The target is a carboxymuconolactone decarboxylase-like domain-containing protein from Burkholderiales: MTQKPDDFTEIGDKTRRTIIGDEYVDPMLASLSPFDREWQKYLNNELWGRTWARGVLSHQQLSLINLGMLAGLGRMEEFELHFRIALKRTKVPLAQLREVLMHLSFYCGVPVGRDCFAIARRILKEENIDLTELEGTP

The starting binder is an antibody Fv: VH: QVQLVQSGAEVKKPGASVKVSCKASGYIFPMYEMHWVRQAPGQGLEWMGYIMVDSGTTEYNQKFKDRVTMTRDTSTSTVYMELSSLRSEDTAVYYCARPELVGDGFEYWGQGTLVTVSS VL: DVVMTQSPLSLPVTLGQPASISCRSSQSLLRSNGNTYLHWFQQRPGQSPRRLIYKVSNRASGVPDRFSGSGSGTDFTLKISRVEAEDVGVYYCSQESVRTVTFGGGTKVEIK

Here is the predicted structure of the unmutated complex.
């Protein structure tokens, strides 16, 4: 795949679809209006093509950072989206997903942690995740 | 253009280990996970696990968890599967396989590597 | 653990005639996002598996339109509208959960 300098259109689209999935990207793109079309092009290039694709941090590390930041900002709808991403697409180890929620409980406050654990528990049940591997971990 | 080329056939004795390689080309190697699937003679397909290439983290089928190790070398675009404490039941063809997108099944398969375990 | 059961185990067919292969899962494969991660693979004699159908009914690239998939919930079907000689082989269904993959036991298609 060859890309012009400073043109991140192709890698941005591929990265976005890899991270959040076609089932979210396709409807979003189909609903664009002239008002937000250019903003989405900017996000595709800068967020997905330039930031997520840098390679210094793995996609798993970026997922963990997002979970912490979104919980701290109280952005629970976006926290839920990124927990699903971390579970299903970047495939963060289950022990690490638990660990980041434990950690943020004490930097964001126990009520925030409680909300994050409730969201996580619901998603894990919805997706029928086998939690047996956690029985032997710290 | 996407190619997965595996190492050659191996013959091993019970109790030994085998390390099968899968060299990838034609795509951005760290962007995709790699799975391993095996097939004993006359048997069906059996999923062994995957490695996330960019982070090196793995998930293994519980059947193999204590004996399998998957690794990668990004400088050579190669994924490895090592199976230890071999038994005659481990005689199989071992495939690497890669999805195009998670959830769409395995679009690309290696040619397979026959591992024979015999006394 | 999701168990995938295929039938029949062996399917002798006549060239030019239709063929049908069944796959049943031990639990619903419908996920909360509305997708069903049920796939079909073909393995010709001496070859690696090849993806035929993904997510129930989507044909993979290069797969002839005589192959079609259908089903929902726990019951799924692969159909070949007119069997050709190159269709000989073993067909596998698979399910993809979030972190694991399970294959059915396979259906061997043979020409009579």
């Amino acid at each position: 795949m060859t890309q012009k300098p400073d043109d991140f259109t192709e890698i941005g689209d591929k990265t976005r679809r890899t991270i959040i999935g076609d089932e979210y990207v396709d409807p979003m793109l189909a609903s664009l209006s002239p008002f937000d079309r250019e903003w989405q092009k900017y996000l595709n290039n800068e967020l997905w093509g330039r930031t997520w694709a840098r390679g210094v941090l793995s996609h798993q590390q970026l997922s963990l950072i997002n979970l912490g930041m979104l919980a701290g900002l109280g952005r629970m709808e976006e926290f839920e989206l990124h927990f699903r991403i971390a579970l299903k697409r970047t495939k963060v180890p289950l022990a690490q997903l638990r660990e980041v929620l434990m950690h943020l409980s004490f930097y964001c406050g126990v009520p925030v942690g409680r909300d994050c654990f409730a969201i996580a528990r619901r998603i894990l049940k919805e997706e029928n995740i086998d939690l047996t591997e956690l029985e032997g971990t710290p | 253009q996407v190619q997965l080329v595996q190492s050659g056939a191996e013959v091993k004795k019970p109790g030994a280990s085998v390390k099968v390689s899968c060299k990838a080309s034609g795509y951005i190697f760290p962007m995709y996970e790699m799975h391993w699937v095996r097939q004993a003679p006359g048997q069906g397909l059996e999923w062994m696990g995957y490695i996330m290439v960019d982070s090196g983290t793995t998930e293994y089928n519980q059947k193999f968890k204590d004996r399998v190790t998957m690794t990668r070398d990004t400088s050579t675009s190669t994924v490895y599967m090592e199976l230890s404490s071999l038994r005659s039941e481990d005689t199989a063809v071992y495939y690497c396989a890669r999805p195009e997108l998670v959830g769409d099944g395995f679009e690309y398969w290696g040619q397979g590597t026959l591992v024979t375990v015999s006394s | 653990d999701v168990v995938m059961t295929q039938s029949p185990l062996s399917l002798p067919v006549t060239l030019g005639q239709p063929a049908s292969i069944s796959c049943r899962s031990s639990q619903s494969l419908l996920r909360s996002n509305g997708n069903t991660y049920l796939h079909w693979f073909q393995q010709r004699p001496g070859q690696s598996p090849r993806r035929l159908i993904y997510k129930v009914s989507n044909r993979a690239s290069g797969v002839p339109d005589r192959f079609s998939g259908s089903g929902s919930g726990t019951d799924f079907t692969l159909k070949i509208s007119r069997v050709e000689a190159e269709d000989v082989g073993v067909y596998y269904c698979s399910q993809e959960s979030v972190r694991t993959v399970t294959f059915g036991g396979g259906t061997k298609v043979e020409i009579k």

Antibody residues are marked HC (heavy chain) or LC (light chain) and are numbered sequentially along each chain. All structures and binding outcomes described here are computed rather than measured.

The site is largely helical and rich in charged side chains. At one end, target Lys14 meets HC Met31, Tyr32 and Glu100, while target Arg17 lies against HC Leu101. The second HC binding loop runs along target Ser58, His59 and Gln60, and target Lys91 is held by HC Glu33, Tyr50 and Met52 together with LC Arg99. The LC also covers target Leu87, Lys88, Glu127 and Ile129. Each variant is made from, and compared with, the baseline, meaning the best design so far.

The first variant is HC Glu100Arg + LC Gly34Arg, and predicted binding moves upward. HC position 100 trades a salt bridge with target Lys14 for one with Asp22, and HC Met31 extends its packing to target Thr15 and Thr18. LC position 34 has no steady contact before or after. The charge reversal is thus the likelier cause, though the pair does not isolate it. Both mutations enter the baseline.

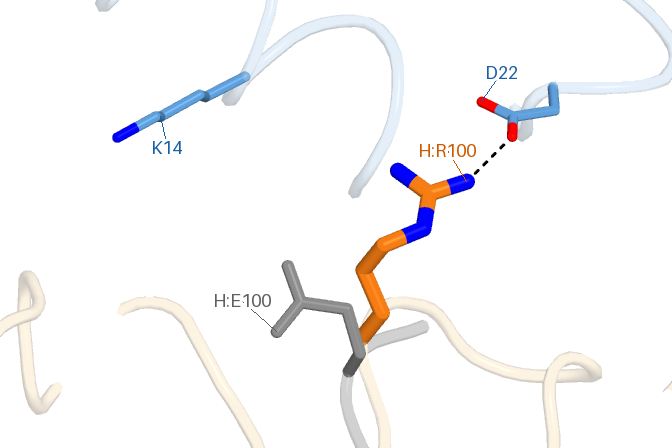
HC Glu100Arg, with the old side chain in gray, the new one in orange, and target Lys14 and Asp22 in blue. Here and below, any dashes link polar atoms that lie close in one sampled model; the text follows the consensus of the predictions, so the two can differ.

If HC Thr57Gln + HC Arg100Gly is introduced, the computed verdict is severe impairment. In the baseline, HC Thr57 hydrogen-bonds to target Gln60 and rests on Pro93, while HC Arg100 pairs with target Asp22. Glycine cannot supply that salt bridge, and glutamine may be too long for the threonine's place, but the variant cannot be positioned reliably enough to tell.

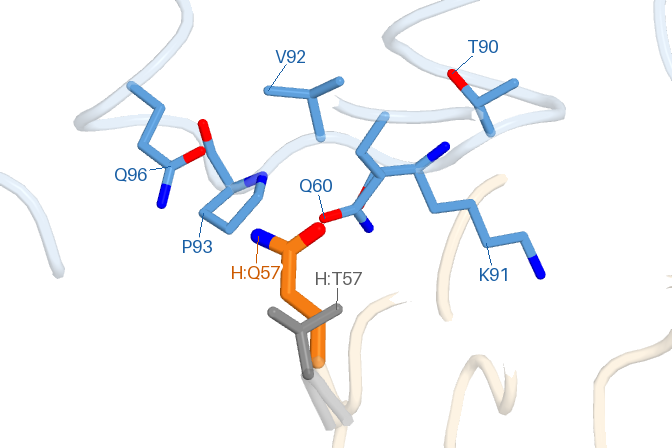
HC Thr57Gln, laid onto the baseline pose, near target Gln60, Lys91 and Pro93.

Modelling places HC Ser55Gln + HC Asp104His far below the baseline. Replacing HC Asp104 removes a negative charge near target Asp22, which might seem helpful, but the variant also gives up the small serine that hydrogen-bonds to target Gln60. No dependable complex emerges, so the loss cannot be assigned to either mutation.

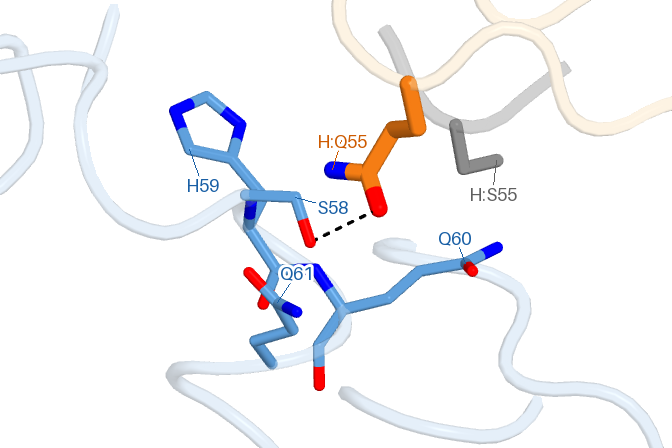
HC Ser55Gln beside target Ser58, His59, Gln60 and Gln61.

Carrying HC Asp54Arg, the antibody is predicted to bind much more weakly than the baseline. The aspartate sits against target Ser58 and hydrogen-bonds to the backbone of His59. With arginine, the binding geometry is uncertain. A long cation is probably a poor substitute for a compact hydrogen-bond acceptor so close to the target's main chain.

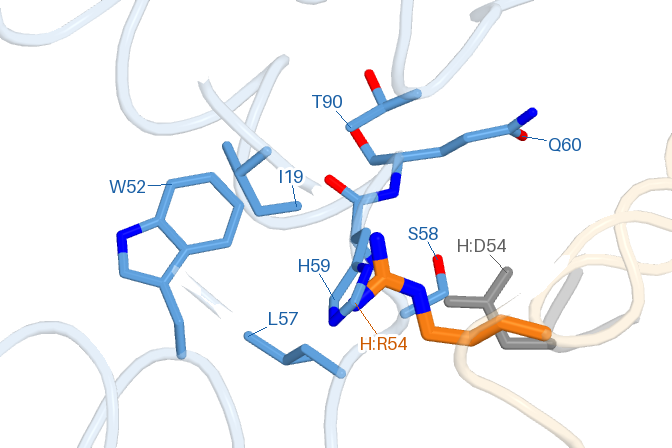
HC Asp54Arg, superimposed on the baseline pose, near target Ser58, His59 and Gln60.

The expected outcome of HC Met31His is a large loss of binding. Methionine lies along target Lys14, Thr15 and Thr18, whereas histidine contacts Ala53 and His59. Packing also disappears between HC Ile28 and target Ile11, and between HC Ser55 and target Gln60. The flexible, nonpolar methionine appears to fit this helix in a way the polar ring does not.

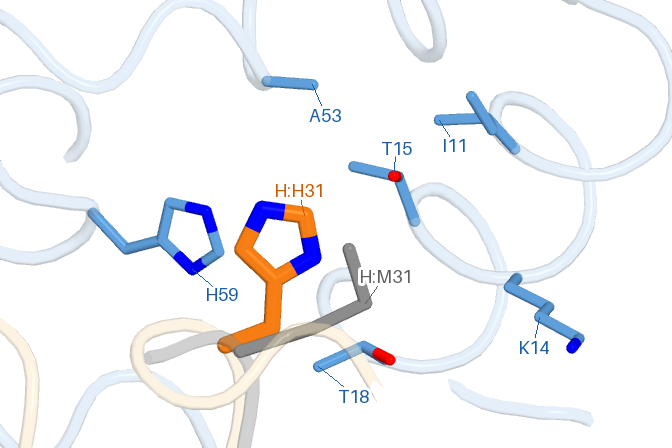
HC Met31His with target Lys14, Thr15, Thr18, Ala53 and His59.

After HC Glu59Asp + LC Arg31Tyr, modelled binding moves sharply downward. The shorter acid at HC position 59 remains near target Glu133, so the like-charge pairing persists. Meanwhile, the salt bridge from LC Arg31 to target Glu127 gives way to a tyrosine that only grazes Glu126 and Glu127. That lost bridge is a plausible cause.

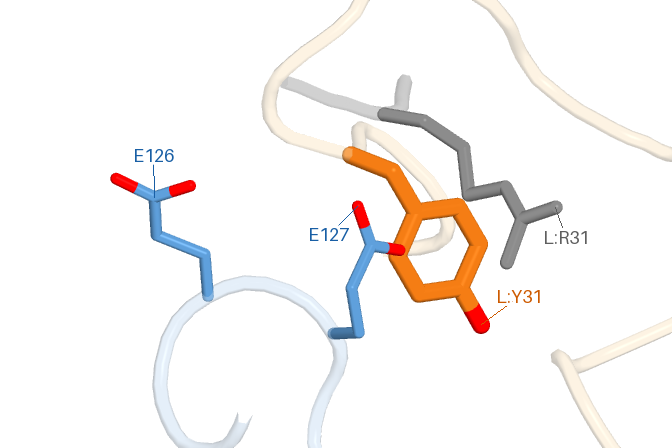
LC Arg31Tyr opposite target Glu126 and Glu127.

If LC Tyr37Glu is introduced, the predicted verdict is improvement. The tyrosine merely brushes target Glu23, but the glutamate forms a salt bridge with target Lys88, against which HC Val102 now also packs. Giving the lysine a charged partner seems to outweigh the loss of a hydrogen bond from LC Ser32 to target Glu127. This variant becomes the baseline.

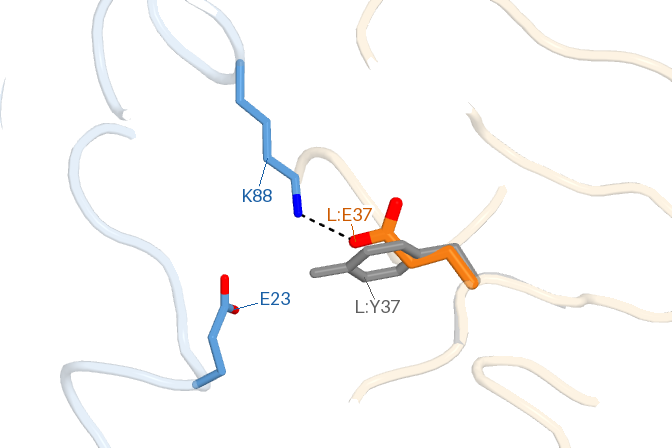
LC Tyr37Glu with target Glu23 and Lys88.

The calculation puts HC Ser55Gln + LC Arg99Lys far below that baseline. LC Arg99 hydrogen-bonds to the backbone of target Leu87 and Val92 and lies against Leu87 and Lys91. Lysine keeps the charge but lacks the broad guanidinium group suited to spanning backbone carbonyls. However, the variant has no trustworthy pose, and the serine facing target Gln60 is also replaced, so either mutation could be responsible.

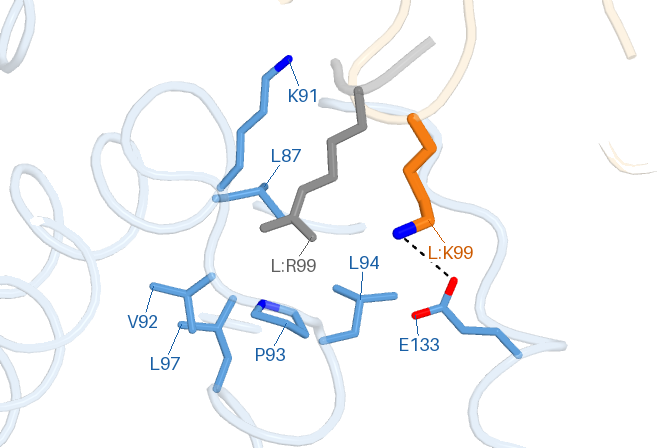
LC Arg99Lys among target Leu87, Lys91 and Val92.

With HC Met31His, now on the baseline containing LC Glu37, the modelled interaction is weaker. Contact with target Lys14, Thr15 and Thr18 is again lost, and the histidine meets His59. A loss in both backgrounds supports the idea that methionine's fit to the helix matters.

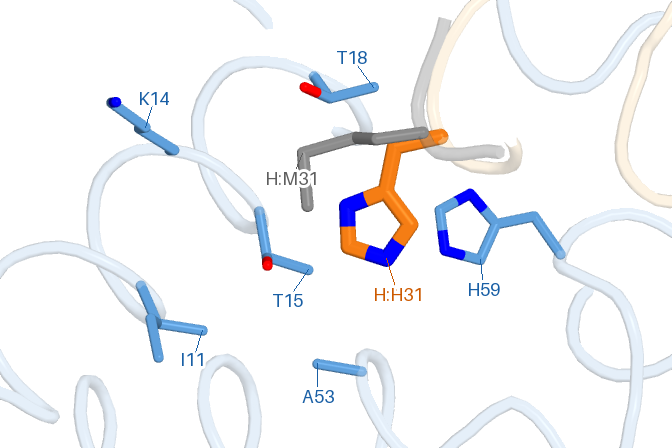
HC Met31His near target Lys14, Thr15, Thr18 and His59.

The computed outcome of HC Asp54Gln + LC Arg99Ile is a large loss of binding. Glutamine preserves the contact with target Ser58 and the hydrogen bond to the His59 backbone. Isoleucine, unable to hydrogen-bond through its side chain, gives up target Leu87, Lys91 and Val92 for Ile129. LC Lys55 also comes near the like-charged target Arg89. These contacts point toward the LC mutation without proving it responsible.

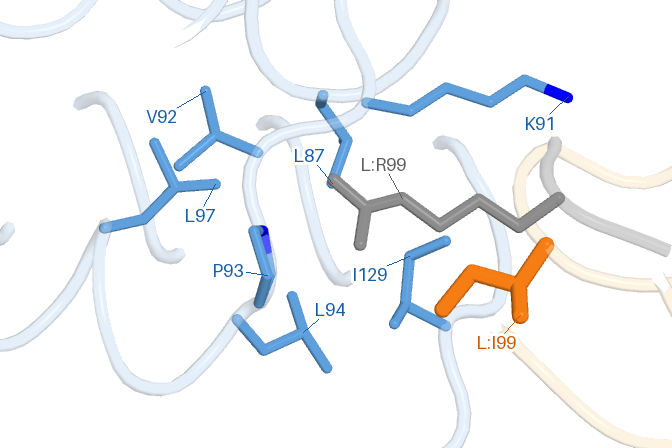
LC Arg99Ile with target Leu87, Lys91, Val92 and Ile129.

Per the model, binding after HC Arg100Asn moves downward. The short, neutral asparagine finds no stable partner in place of the salt bridge to target Asp22. The adjacent HC Leu101 and Val102 also lose contact with target Thr18 and Lys91, respectively. Arginine's reach and charge probably help to seat this loop.

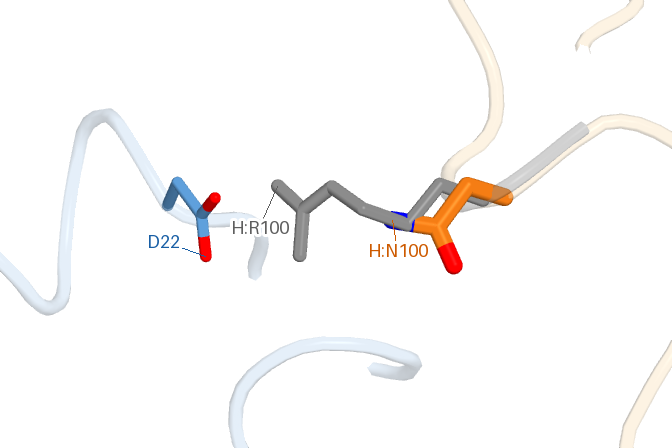
HC Arg100Asn and target Asp22.

If HC Met31Ile + HC Ser55Met is introduced, the expected verdict is severe impairment. Like histidine, isoleucine at HC position 31 leaves the target's Lys14 helix for His59, suggesting that hydrophobicity alone is not enough there. Methionine at HC position 55 touches target Ser58, Gln60 and Gln61 but forfeits the hydrogen bond to Gln60. Both changes may contribute.

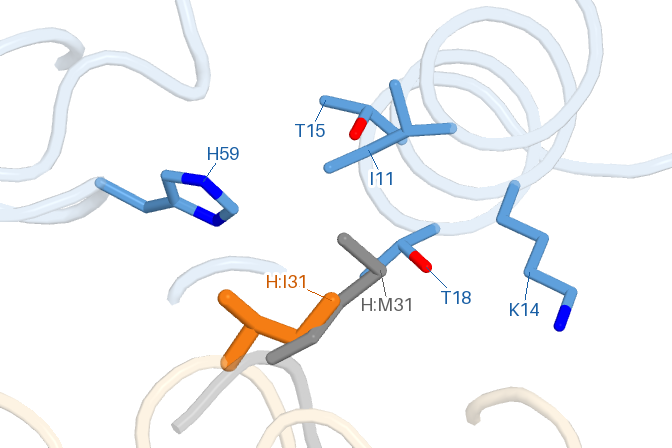
HC Met31Ile with target Lys14, Thr15, Thr18 and His59.

Prediction places HC Tyr50Phe + LC Asn33Tyr above the baseline. Phenylalanine keeps the ring against target Lys91, so the hydroxyl seems dispensable. At LC position 33, an asparagine with no lasting contact becomes a tyrosine lying against target Arg84 and Glu126. LC Arg34 gains contact with target Lys88, although HC Val102 loses target Lys91. The added LC packing may explain the gain, but neither mutation is tested alone. Both join the baseline.

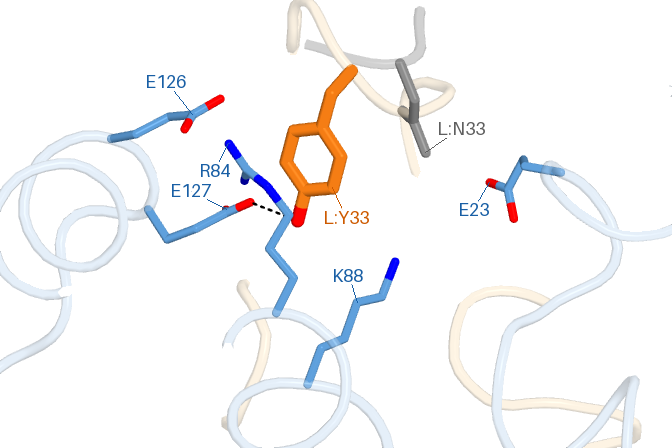
LC Asn33Tyr among target Arg84, Lys88, Glu126 and Glu127.

Carrying HC Met52Asp, the antibody forms a far weaker predicted interaction. Methionine covers target Thr90 and Lys91, while aspartate makes only glancing contact with Gln60 and Thr90. HC Val102 also parts from target Arg89, and LC Tyr33 from target Glu126. Despite the nearby lysine, this position apparently needs nonpolar bulk more than an opposite charge.

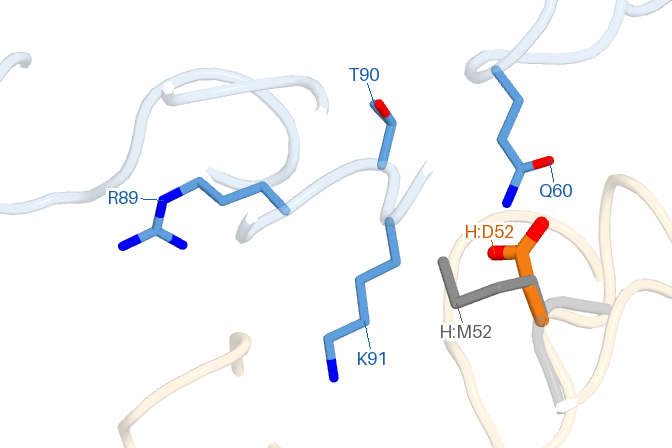
HC Met52Asp near target Gln60, Thr90 and Lys91.

The modelled outcome of HC Ser55Asn + HC Leu101Phe is a loss of binding. Asparagine retains the hydrogen bond to target Gln60. Phenylalanine keeps target Arg17 but exchanges leucine's contacts with Thr18 and Asp22 for Lys14. HC Met31 loses target Thr18, and HC Thr57 loses target Pro93. New bonds from LC Glu96 and Ser97 to target Lys88, and relief of the like-charge pairing at target Glu133, apparently do not repay the disturbed packing.

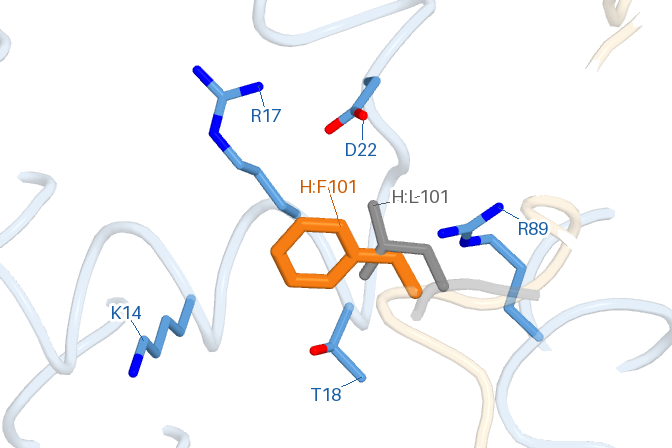
HC Leu101Phe beside target Lys14, Arg17, Thr18 and Asp22.

The best design overall, predicted to bind far better than the start and with a confidently modelled interface, carries HC Tyr50Phe + HC Glu100Arg + LC Asn33Tyr + LC Gly34Arg + LC Tyr37Glu.

Its sequence is: VH: QVQLVQSGAEVKKPGASVKVSCKASGYIFPMYEMHWVRQAPGQGLEWMGFIMVDSGTTEYNQKFKDRVTMTRDTSTSTVYMELSSLRSEDTAVYYCARPRLVGDGFEYWGQGTLVTVSS VL: DVVMTQSPLSLPVTLGQPASISCRSSQSLLRSYRNTELHWFQQRPGQSPRRLIYKVSNRASGVPDRFSGSGSGTDFTLKISRVEAEDVGVYYCSQESVRTVTFGGGTKVEIK

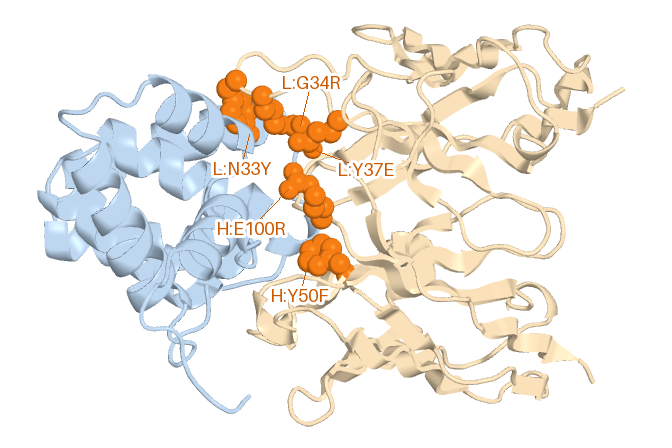
The final complex, with the target in pale blue, the antibody in pale orange and the side chains that differ from the start as orange spheres.

Against this target, the predictions favor charges matched locally: HC Arg100 to target Asp22, HC Glu33 to target Lys91, LC Glu37 to target Lys88, and LC Arg31, joined in the final model by LC Arg34, to target Glu127. They favor flexible nonpolar side chains at HC Met31, along the target's Lys14 helix, and at HC Met52, over target Thr90 and Lys91, as well as a hydrogen-bond acceptor such as HC Asp54 at the target's His59 backbone.

With less certainty, because the evidence comes from paired mutations, they favor aromatic rings at HC 50 and LC 33, leucine at HC 101, small hydroxyl side chains at HC 55 and 57 for target Gln60, and arginine at LC 99 for the backbone of target Leu87 and Val92. The changes they disfavor are swapping the methionines for polar or branched residues, enlarging the small polar residues of the second HC loop, and removing arginines that reach a target carboxylate or backbone carbonyl.